A phenylalanine near the start of a helix sits at the heart of this site, with acidic residues on the strands nearby. It belongs to the target, a polymerase beta nucleotidyltransferase domain-containing protein from Lentisphaerae bacterium RIFOXYB12_FULL_65_16. Every structure and binding effect described here comes from computation, not experiment.

Target sequence: MAVSETAIAKSVEILRRCGATRVVLFGSARTDPRQARDLDLACAGLSPRAFLQTVGQLLDEVEVKVDLIDLSAPTPFSRFIEETGTVIYEQRNAPPRN

Starting antibody Fv: VH: EVQLQQSGPELVKPGASVKVSCKASGYTFTDYIMYWVKQNHGESLEWIAYILPLKGSKFYNQKFQGKATVTLDKSSSTAFMHLNSLTSEDSAVYYCARWGKYFDFWGQGTLVTVSA VL: QAVVTQESALTTSPGETVTLTCRSSTGAVLGLELANWVQEKPDHLFSGLIGVNGKQAPGVPARFSGSLTGDKAVLTITGAQTEDEAIYFCALQETEHQVFGGGTKLTVL

Modelled complex:
């Protein structure tokens, strides 16, 4: 099943509601949305507990599989996402990126 | 078909330098991280460096700072690793490996032997 | 730098379920997105098995799965086969870098 714009919008709303300060779209949904099977998203601004709760809400409420990545730590994967991804939500006055 | 083709084995004397190449084909070179990894004769793996080909950002294991220098050529989809001031401790098999979500494709390895 | 620890060797039999573990000296493994599993077969033949979020790399048999148990990343081989005799490395993303474990030599008798 392809990732719809509705699934993306719902995922962003859940993330914003849970306190995320930035959401980045990456992976196949960014580069080839007609063929994407999973929704690859990354976010900043969530505590570890809030992150896990958000993963649970995404699983419950979004019809496609959301692979959520935490951007809080500067890892090789988070650097890759920051370089290649598209910011689709950012809170005004958000903390500076890493 | 994805392929990482490395340059051939090197037999060199202490103090010499080598440059290992890794030519990528079958995918968009700039969509993946390229890692360089050392395999010691005791079978352990050690990351050396990785490079993000889109912007050329490079990151080094502190242990290899000053020993290794990684570069790339986007037009030929080729990554390079230069090792300087070689000693017997640098004798190993060196790999390039791409990473996007998996270490799914590895080069065949380049044996570097440092012998007096 | 962080040290990533794996069992040095394990022995199993065909048809058995075997688990390999991977832990970091700097803290618990908090999620599957941080662990990768790689197989080395004879003559330095490396291939990826499990990546971010426990996903199998393309072409990997279903018997290989990645998970978390307590504070460790776990590779499970459900119904081991003789061809699974190999060295298995985990790689964890620690802060600024990727750290490999020492590898587990799996023998299938």
């Amino acid at each position: 099943m392809a990732v719809s714009e509705t699934a993306i919008a719902k995922s962003v709303e859940i993330l914003r509601r849970c306190g995320a300060t930035r959401v980045v779209l990456f992976g196949s949904a960014r580069t080839d949305p007609r063929q994407a099977r999973d929704l690859d998203l990354a976010c900043a601004g969530l505590s570890p507990r809030a992150f896990l709760q958000t993963v649970g809400q995404l699983l419950d409420e979004v019809e496609v599989k959301v692979d959520l990545i935490d951007l809080s730590a500067p890892t090789p994967f988070s650097r890759f996402i920051e370089e290649t991804g598209t910011v689709i939500y950012e809170q005004r006055n958000a903390p500076p990126r890493n | 078909e994805v392929q990482l083709q490395q340059s051939g084995p090197e037999l060199v004397k202490p103090g010499a330098s080598v440059k290992v190449s890794c030519k990528a084909s079958g995918y968009t070179f700039t969509d993946y991280i390229m890692y360089w990894v050392k395999q010691n004769h005791g079978e352990s793996l050690e990351w050396i460096a990785y490079i993000l080909p889109l912007k050329g950002s490079k990151f080094y294991n502190q242990k290899f700072q000053g020993k290794a220098t990684v570069t790339l050529d986007k037009s030929s989809s080729t990554a390079f690793m230069h090792l300087n001031s070689l000693t017997s401790e640098d004798s190993a098999v060196y790999y390039c490996a791409r990473w996007g979500k998996y270490f799914d494709f590895w080069g065949q390895g380049t044996l570097v032997t440092v012998s007096a | 730098q962080a040290v990533v620890t794996q069992e040095s060797a394990l022995t199993t039999s065909p048809g058995e379920t075997v688990t390999l573990t991977c832990r970091s000296s700097t803290g618990a493994v908090l999620g599957l997105e941080l662990a990768n599993w790689v197989q080395e077969k004879p003559d330095h033949l490396f291939s990826g098995l499990i990546g971010v979020n426990g996903k199998q790399a393309p072409g990997v048999p279903a018997r290989f799965s990645g998970s978390l148990t307590g504070d460790k990343a776990v590779l499970t081989i459900t119904g081991a086969q003789t061809e699974d005799e190999a060295i298995y490395f985990c790689a964890l993303q620690e802060t600024e870098h990727q750290v490999f474990g020492g590898g587990t030599k799996l023998t299938v008798l």

Binder residues are marked HC (heavy chain) or LC (light chain), and unmarked residues are the target's. Numbering is sequential along each chain. At the start, that phenylalanine, F77, meets HC W99, LC V52 and LC Q93, while CDR-H2 lies against R79 and E83. Each variant is made from the best design so far, the incumbent.

## Variant 1

HC L52 rests against R79 and E83, and HC S57 grazes E83. How does HC L52E/S57T fare against the starting design?

Prediction: It fares far worse, and the start remains the incumbent. No reliable pose emerges, so the new contacts are unknown. A glutamate beside E83 could plausibly cause repulsion.

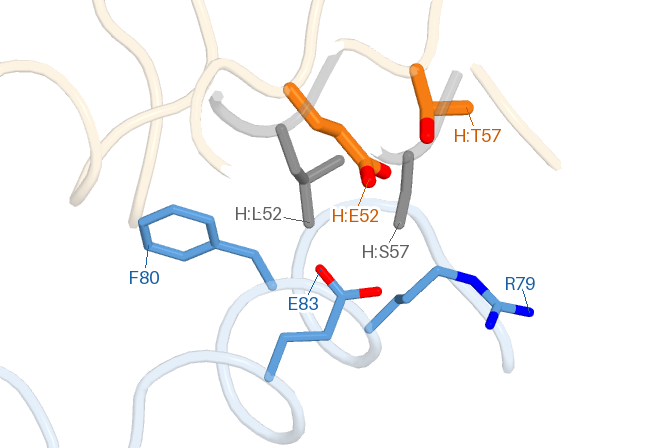
HC L52E/S57T near R79, F80 and E83, with old side chains gray, new ones orange and target residues blue. Dashes in these pictures mark polar contacts in a single prediction; the discussion ignores those that don't recur across predictions.

## Variant 2

HC S57 only brushes E83, while LC K55 forms salt bridges with D38 and D67 near the like-charged K65. Is HC S57R/LC K55R enhancing, neutral or detrimental for affinity?

Prediction: Enhancing, and both mutations are carried forward. HC R57 forms a salt bridge with E83, despite lying near R79. LC R55 keeps both bridges and also leans on K65. Arginine's reach may help at either position.

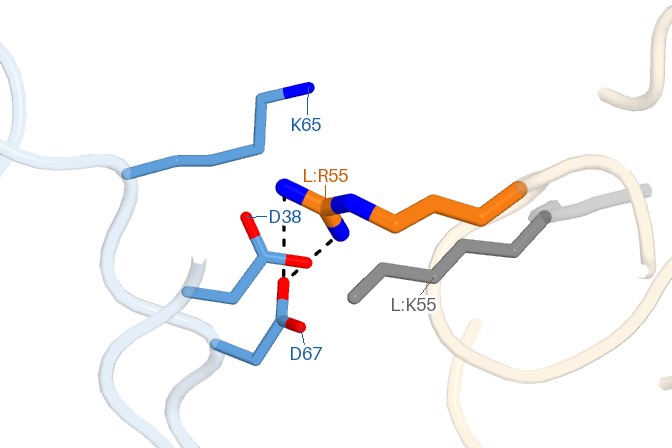
LC K55R with D38, K65 and D67.

## Variant 3

HC W99, in CDR-H3, lies against F77, whereas LC V29, in CDR-L1, has no lasting target contact. Which way does binding move with HC W99F/LC V29D?

Prediction: Upward, making this the incumbent. HC F99 still meets F77, LC D29 stays out of contact, and LC L34 now reaches T75. The smaller ring may let the surfaces settle together, though neither mutation is tested alone.

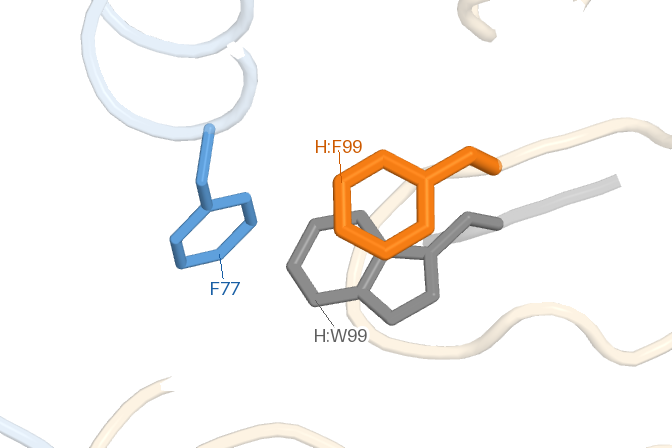
HC W99F beside F77.

## Variant 4

In the incumbent, LC N53 skims D67, L68 and I69, while LC E96 touches P74 and forms a salt bridge with R79. Is LC N53G/E96D likely to make the binder stickier?

Prediction: No, likely less sticky, so neither is kept. The glycine makes no steady contact, the aspartate loses the bridge, and LC L34 leaves T75. Either shortened residue could be responsible.

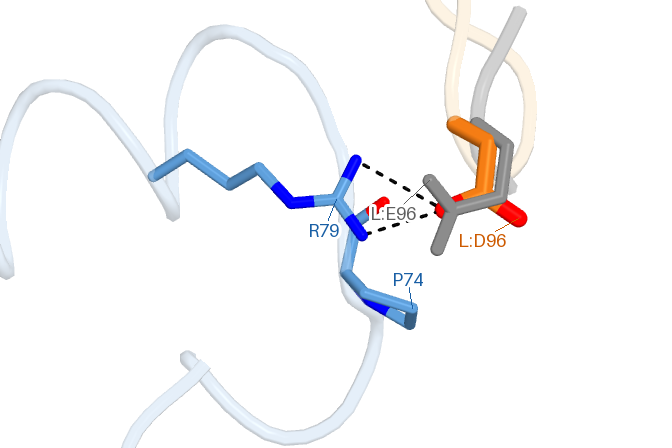
LC E96D with P74 and R79.

## Variant 5

HC G100, in CDR-H3, scarcely reaches F77 and F80, and LC T95, in CDR-L3, rests on P74. How does HC G100F/LC T95G compare with the incumbent?

Prediction: It fares far better and takes over. HC F100 nestles against F26, G27, F77 and F80, while LC G95 only grazes the target. LC Q93 gains contact with T75 as LC L34 loses it, and hydrogen bonds from HC Y50 to R79 and LC Q93 to the F77 backbone disappear. Filling an aromatic hollow probably outweighs these losses, although the new glycine may contribute.

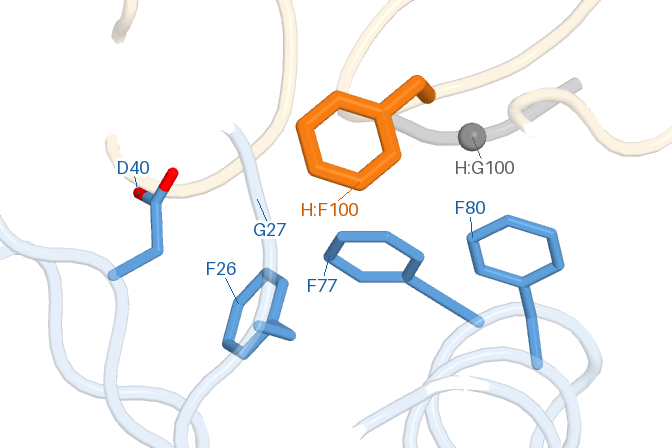
HC G100F among F26, G27, D40, F77 and F80.

## Variant 6

HC F100 occupies that hollow, and LC R55 touches K65 and pairs with D67. How would you classify HC F100D/LC R55K: enhancing, neutral or detrimental?

Prediction: Strongly detrimental, so the incumbent stays. HC D100 retains only F80, and D67 loses its links to HC K101 and LC N53. LC K55 bridges D38 and D67, so the likelier main cause is a carboxylate placed among hydrophobic rings.

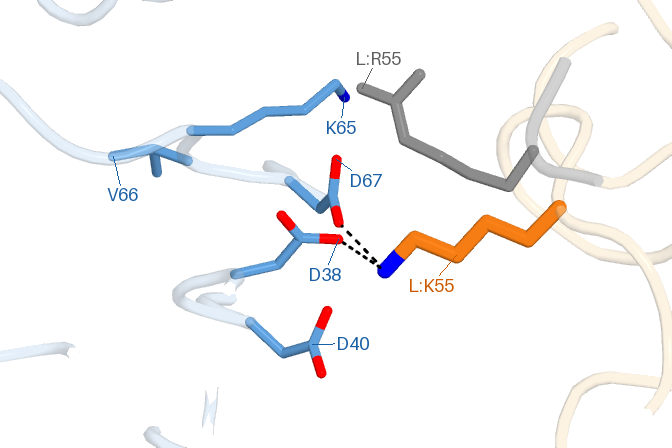
LC R55K with D38, D40, K65 and D67.

## Variant 7

In CDR-H1, HC D31 brushes F80 and HC Y35 sits against P76. In which direction does HC D31L/Y35I take binding?

Prediction: Downward, and both are dropped. HC L31 still hardly meets F80, and HC I35 loses P76. HC I33 also leaves P76, and CDR-H2 loosens at E83 and T84. Removing a ring from against the proline may unsettle the fit along the helix.

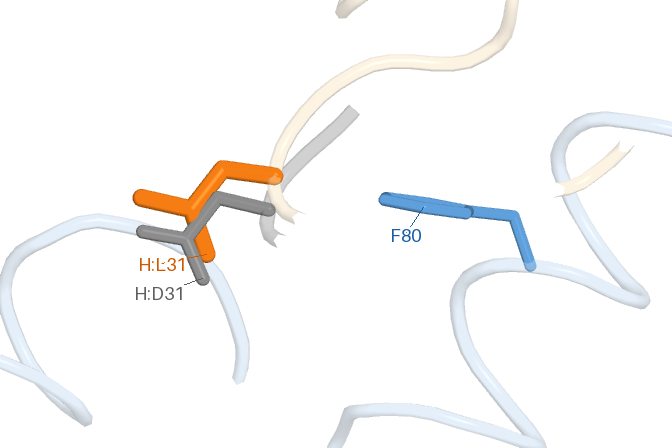
HC D31L near F80.

## Variant 8

LC Q56, in CDR-L2, makes no consistent target contact, while LC E96 pairs with R79. Should LC Q56R/E96D make the binder stickier?

Prediction: No, likely unchanged, and the incumbent stands. LC R56 finds no partner, and LC N53 loses its hydrogen bond to D67. LC D96 keeps the salt bridge, suggesting that the shorter acid suffices in this background.

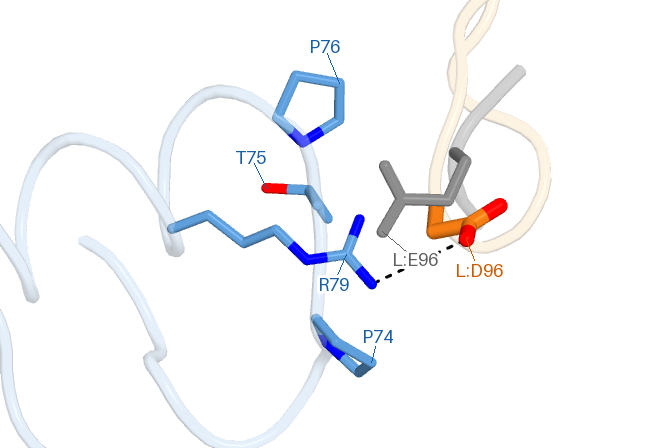
LC E96D with P74, T75, P76 and R79.

## Variant 9

HC L52 lies across R79, F80 and E83. HC K101, in CDR-H3, touches F77 and forms salt bridges with D40 and D67. How does HC L52I/K101L fare?

Prediction: Far worse, so it is set aside. HC I52 keeps the same neighbours, but HC L101 holds only F77. LC R55 picks up D38 and D40, while CDR-H2 loses contacts with E83 and T84. Taking the positive charge away from the aspartates is probably the main cost.

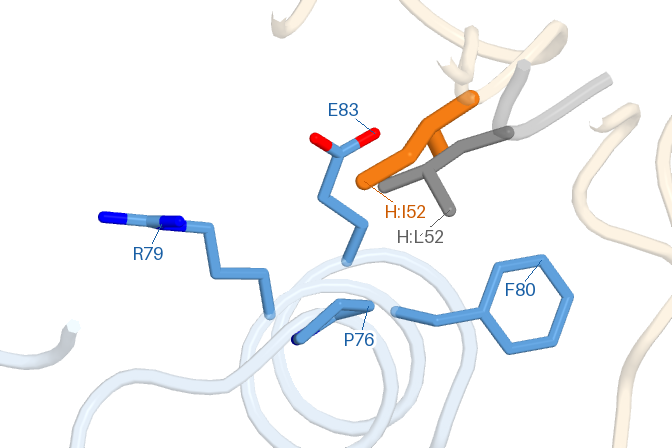
HC L52I with P76, R79, F80 and E83.

## Variant 10

HC K58, in CDR-H2, has no regular partner on the target, and LC E96 bridges to R79. Does HC K58I/LC E96D enhance affinity, leave it alone or harm it?

Prediction: The effect is neutral, and neither is adopted. HC I58 stays off the target and LC D96 preserves the bridge. New contacts from HC I33 to F77 and HC Y50 to R79 bring no evident benefit.

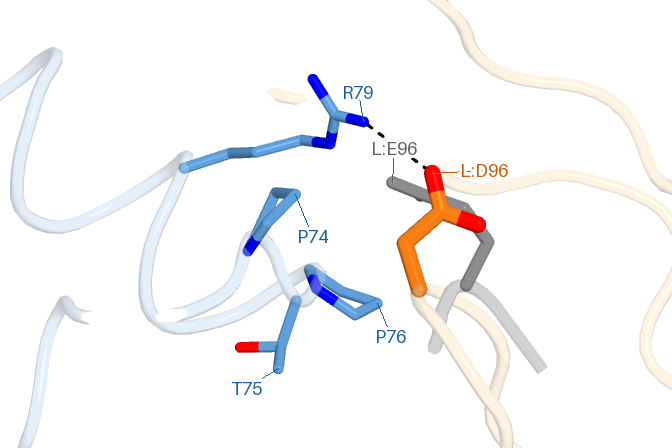
LC E96D beside P74, T75, P76 and R79.

## Variant 11

HC Y35 touches P76, and HC F100 meets F26, G27, F77 and F80. Where does binding go with HC Y35N/F100Y?

Prediction: Downward, leaving the incumbent in place. HC N35 loses P76. HC Y100 keeps the aromatic contacts and hydrogen-bonds to D40 but gives up G27, and the bridge from HC R57 to E83 breaks. As in variant 7, losing HC Y35 is a plausible cause, though the added hydroxyl may also carry a cost.

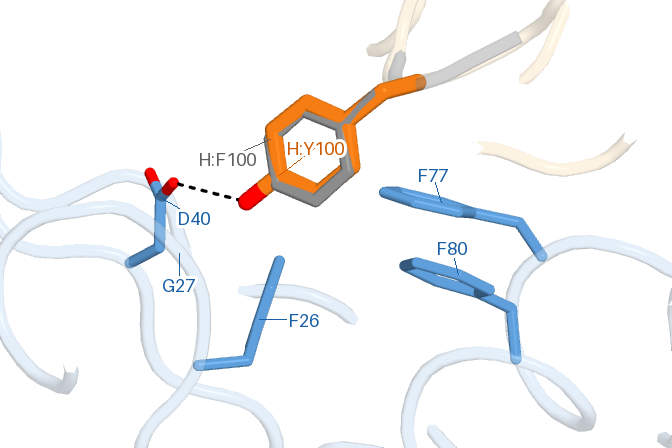
HC F100Y among F26, G27, D40, F77 and F80.

## Variant 12

LC E33, in CDR-L1, has by now lost its starting contact with I69, while LC E96 pairs with R79. Is the binder likely to be stickier with LC E33A/E96D?

Prediction: No, likely about the same, so nothing is carried forward. LC A33 makes no steady contact and LC D96 holds R79. HC L54 and the HC K55 backbone let go of E83, apparently at little cost.

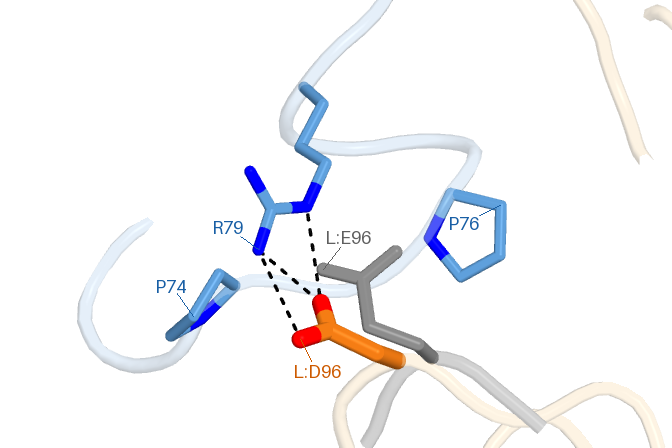
LC E96D with P74, P76 and R79.

## Variant 13

HC K55 touches E83 and makes a backbone hydrogen bond to it, and LC E96 bridges to R79. How does HC K55R/LC E96D fare against the incumbent?

Prediction: About equally, and the incumbent remains. Both mutations preserve charge and contacts. The repeated tolerance of LC E96D points toward LC N53G as the problem in variant 4, although that background differs.

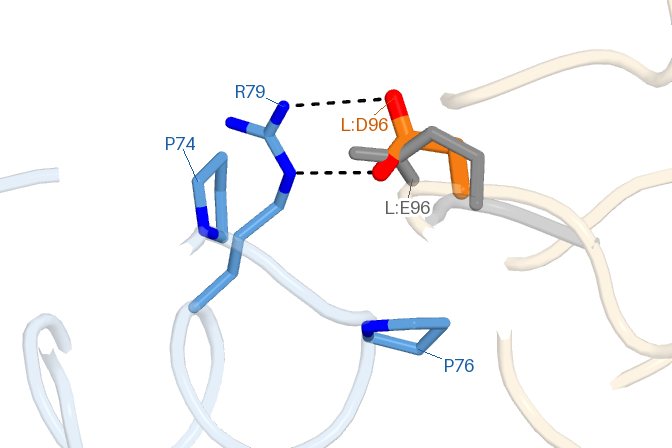
LC E96D near P74, P76 and R79.

## Variant 14

HC I33, in CDR-H1, fits against P76 and F80. LC R55 lies along K65 and forms a salt bridge with D67. Is HC I33F/LC R55N enhancing, neutral or detrimental?

Prediction: Sharply detrimental, and both are discarded. HC F33 adds F77, but HC L52 loses R79 and E83, and HC L54 loses E83. LC N55 hydrogen-bonds to K65 and D67 without a salt bridge. The bulkier ring may displace CDR-H2, and the missing charge may matter too.

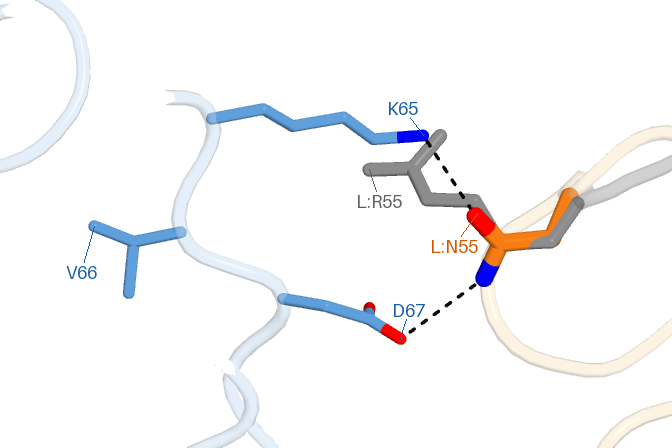
LC R55N with K65, V66 and D67.

## Variant 15

HC L52 contacts R79, F80 and E83, while LC V52 flanks F77. Which way does HC L52I/LC V52I move binding?

Prediction: Nowhere; it stays about flat, and the incumbent is retained. Both isoleucines keep their predecessors' partners, so similar aliphatic shapes seem acceptable. HC L54 and the HC K55 backbone lose E83 here as in variant 9, which further implicates HC K101L in that decline.

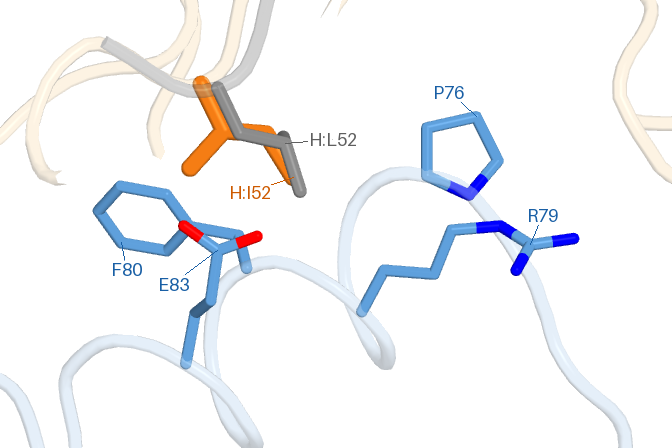
HC L52I beside P76, R79, F80 and E83.

## Variant 16

HC K55 holds E83 through a backbone hydrogen bond, and LC E96 pairs with R79. Would HC K55R/LC E96P make the binder stickier?

Prediction: No, likely unchanged, so neither is kept. HC R55 touches E83 without the hydrogen bond, and LC P96 merely skims the target. The lost salt bridge seems dispensable, perhaps offset as HC Y50 bonds to R79 and LC L34 and LC Q93 gain interactions with T75.

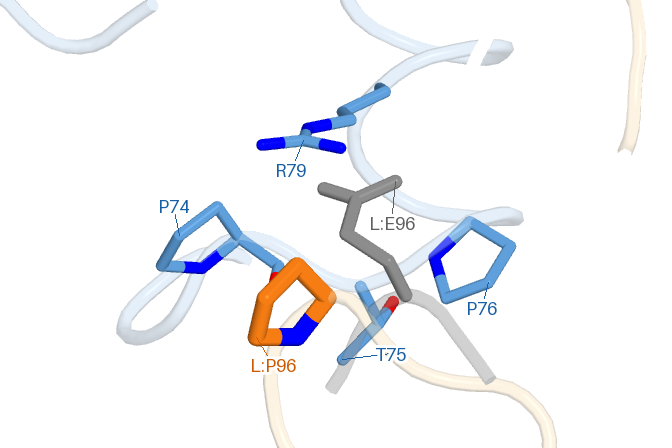
LC E96P with P74, T75, P76 and R79.

## Variant 17

HC Y32, in CDR-H1, lightly touches F80, and HC L52 spans R79, F80 and E83. How does HC Y32W/L52T fare?

Prediction: Far worse, and the incumbent holds. HC W32 still only grazes F80. HC T52 hydrogen-bonds to E83 but loses R79, while HC I33 leaves P76 and HC L54 leaves E83 and T84. A small polar residue probably supports this patch poorly, though the tryptophan may share the blame.

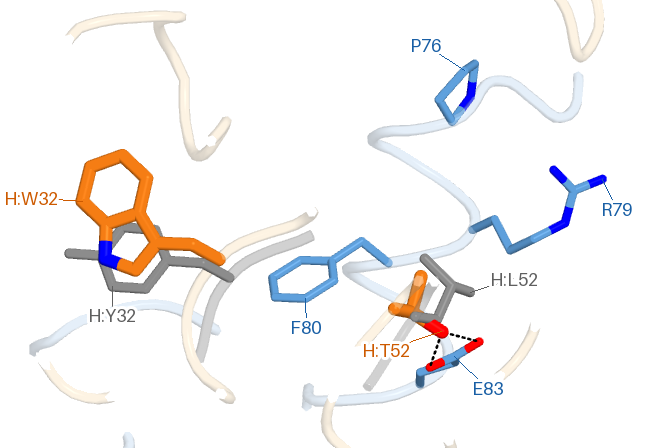
HC Y32W/L52T with P76, R79, F80 and E83.

## What the target wants

The best design is variant 5, predicted to bind far better than the start. It carries HC S57R/W99F/G100F and LC V29D/K55R/T95G.

Final sequence: VH: EVQLQQSGPELVKPGASVKVSCKASGYTFTDYIMYWVKQNHGESLEWIAYILPLKGRKFYNQKFQGKATVTLDKSSSTAFMHLNSLTSEDSAVYYCARFFKYFDFWGQGTLVTVSA VL: QAVVTQESALTTSPGETVTLTCRSSTGADLGLELANWVQEKPDHLFSGLIGVNGRQAPGVPARFSGSLTGDKAVLTITGAQTEDEAIYFCALQEGEHQVFGGGTKLTVL

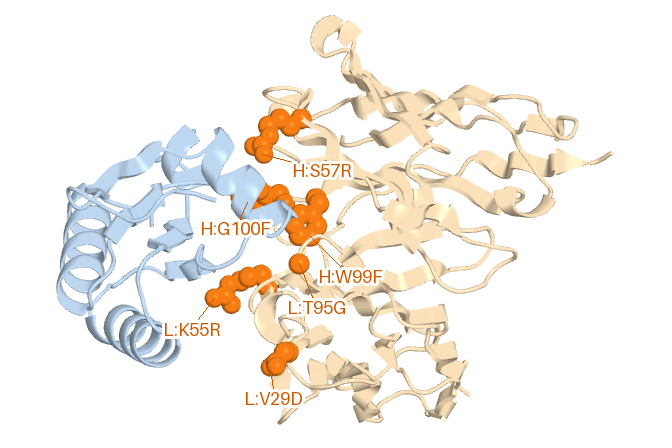
The final complex, with the target pale blue, the binder pale orange and side chains that differ from the start as orange spheres.

Because the mutations come in pairs, single-position preferences are inferences. At the centre, the predictions favor phenylalanine at HC 100 against F26, G27, F77 and F80, with HC F99 and valine or isoleucine at LC 52 beside F77. Along the helix, they favor HC I33 and HC Y35 on P76, leucine or isoleucine at HC 52, and arginine at HC 57 for E83. Toward the acidic strands, they favor positive charge at HC 101 and LC 55, with LC N53 hydrogen-bonding to D67 and the L68 backbone.

LC 96 appears tolerant in the final background, and mutations at LC 33, LC 56 and HC 58 offer no predicted gain. The predictions argue against an acid at HC 100, a polar or acidic residue at HC 52, extra bulk at HC 33, losing the ring at HC 35, and removing the positive charges that face D40 and D67.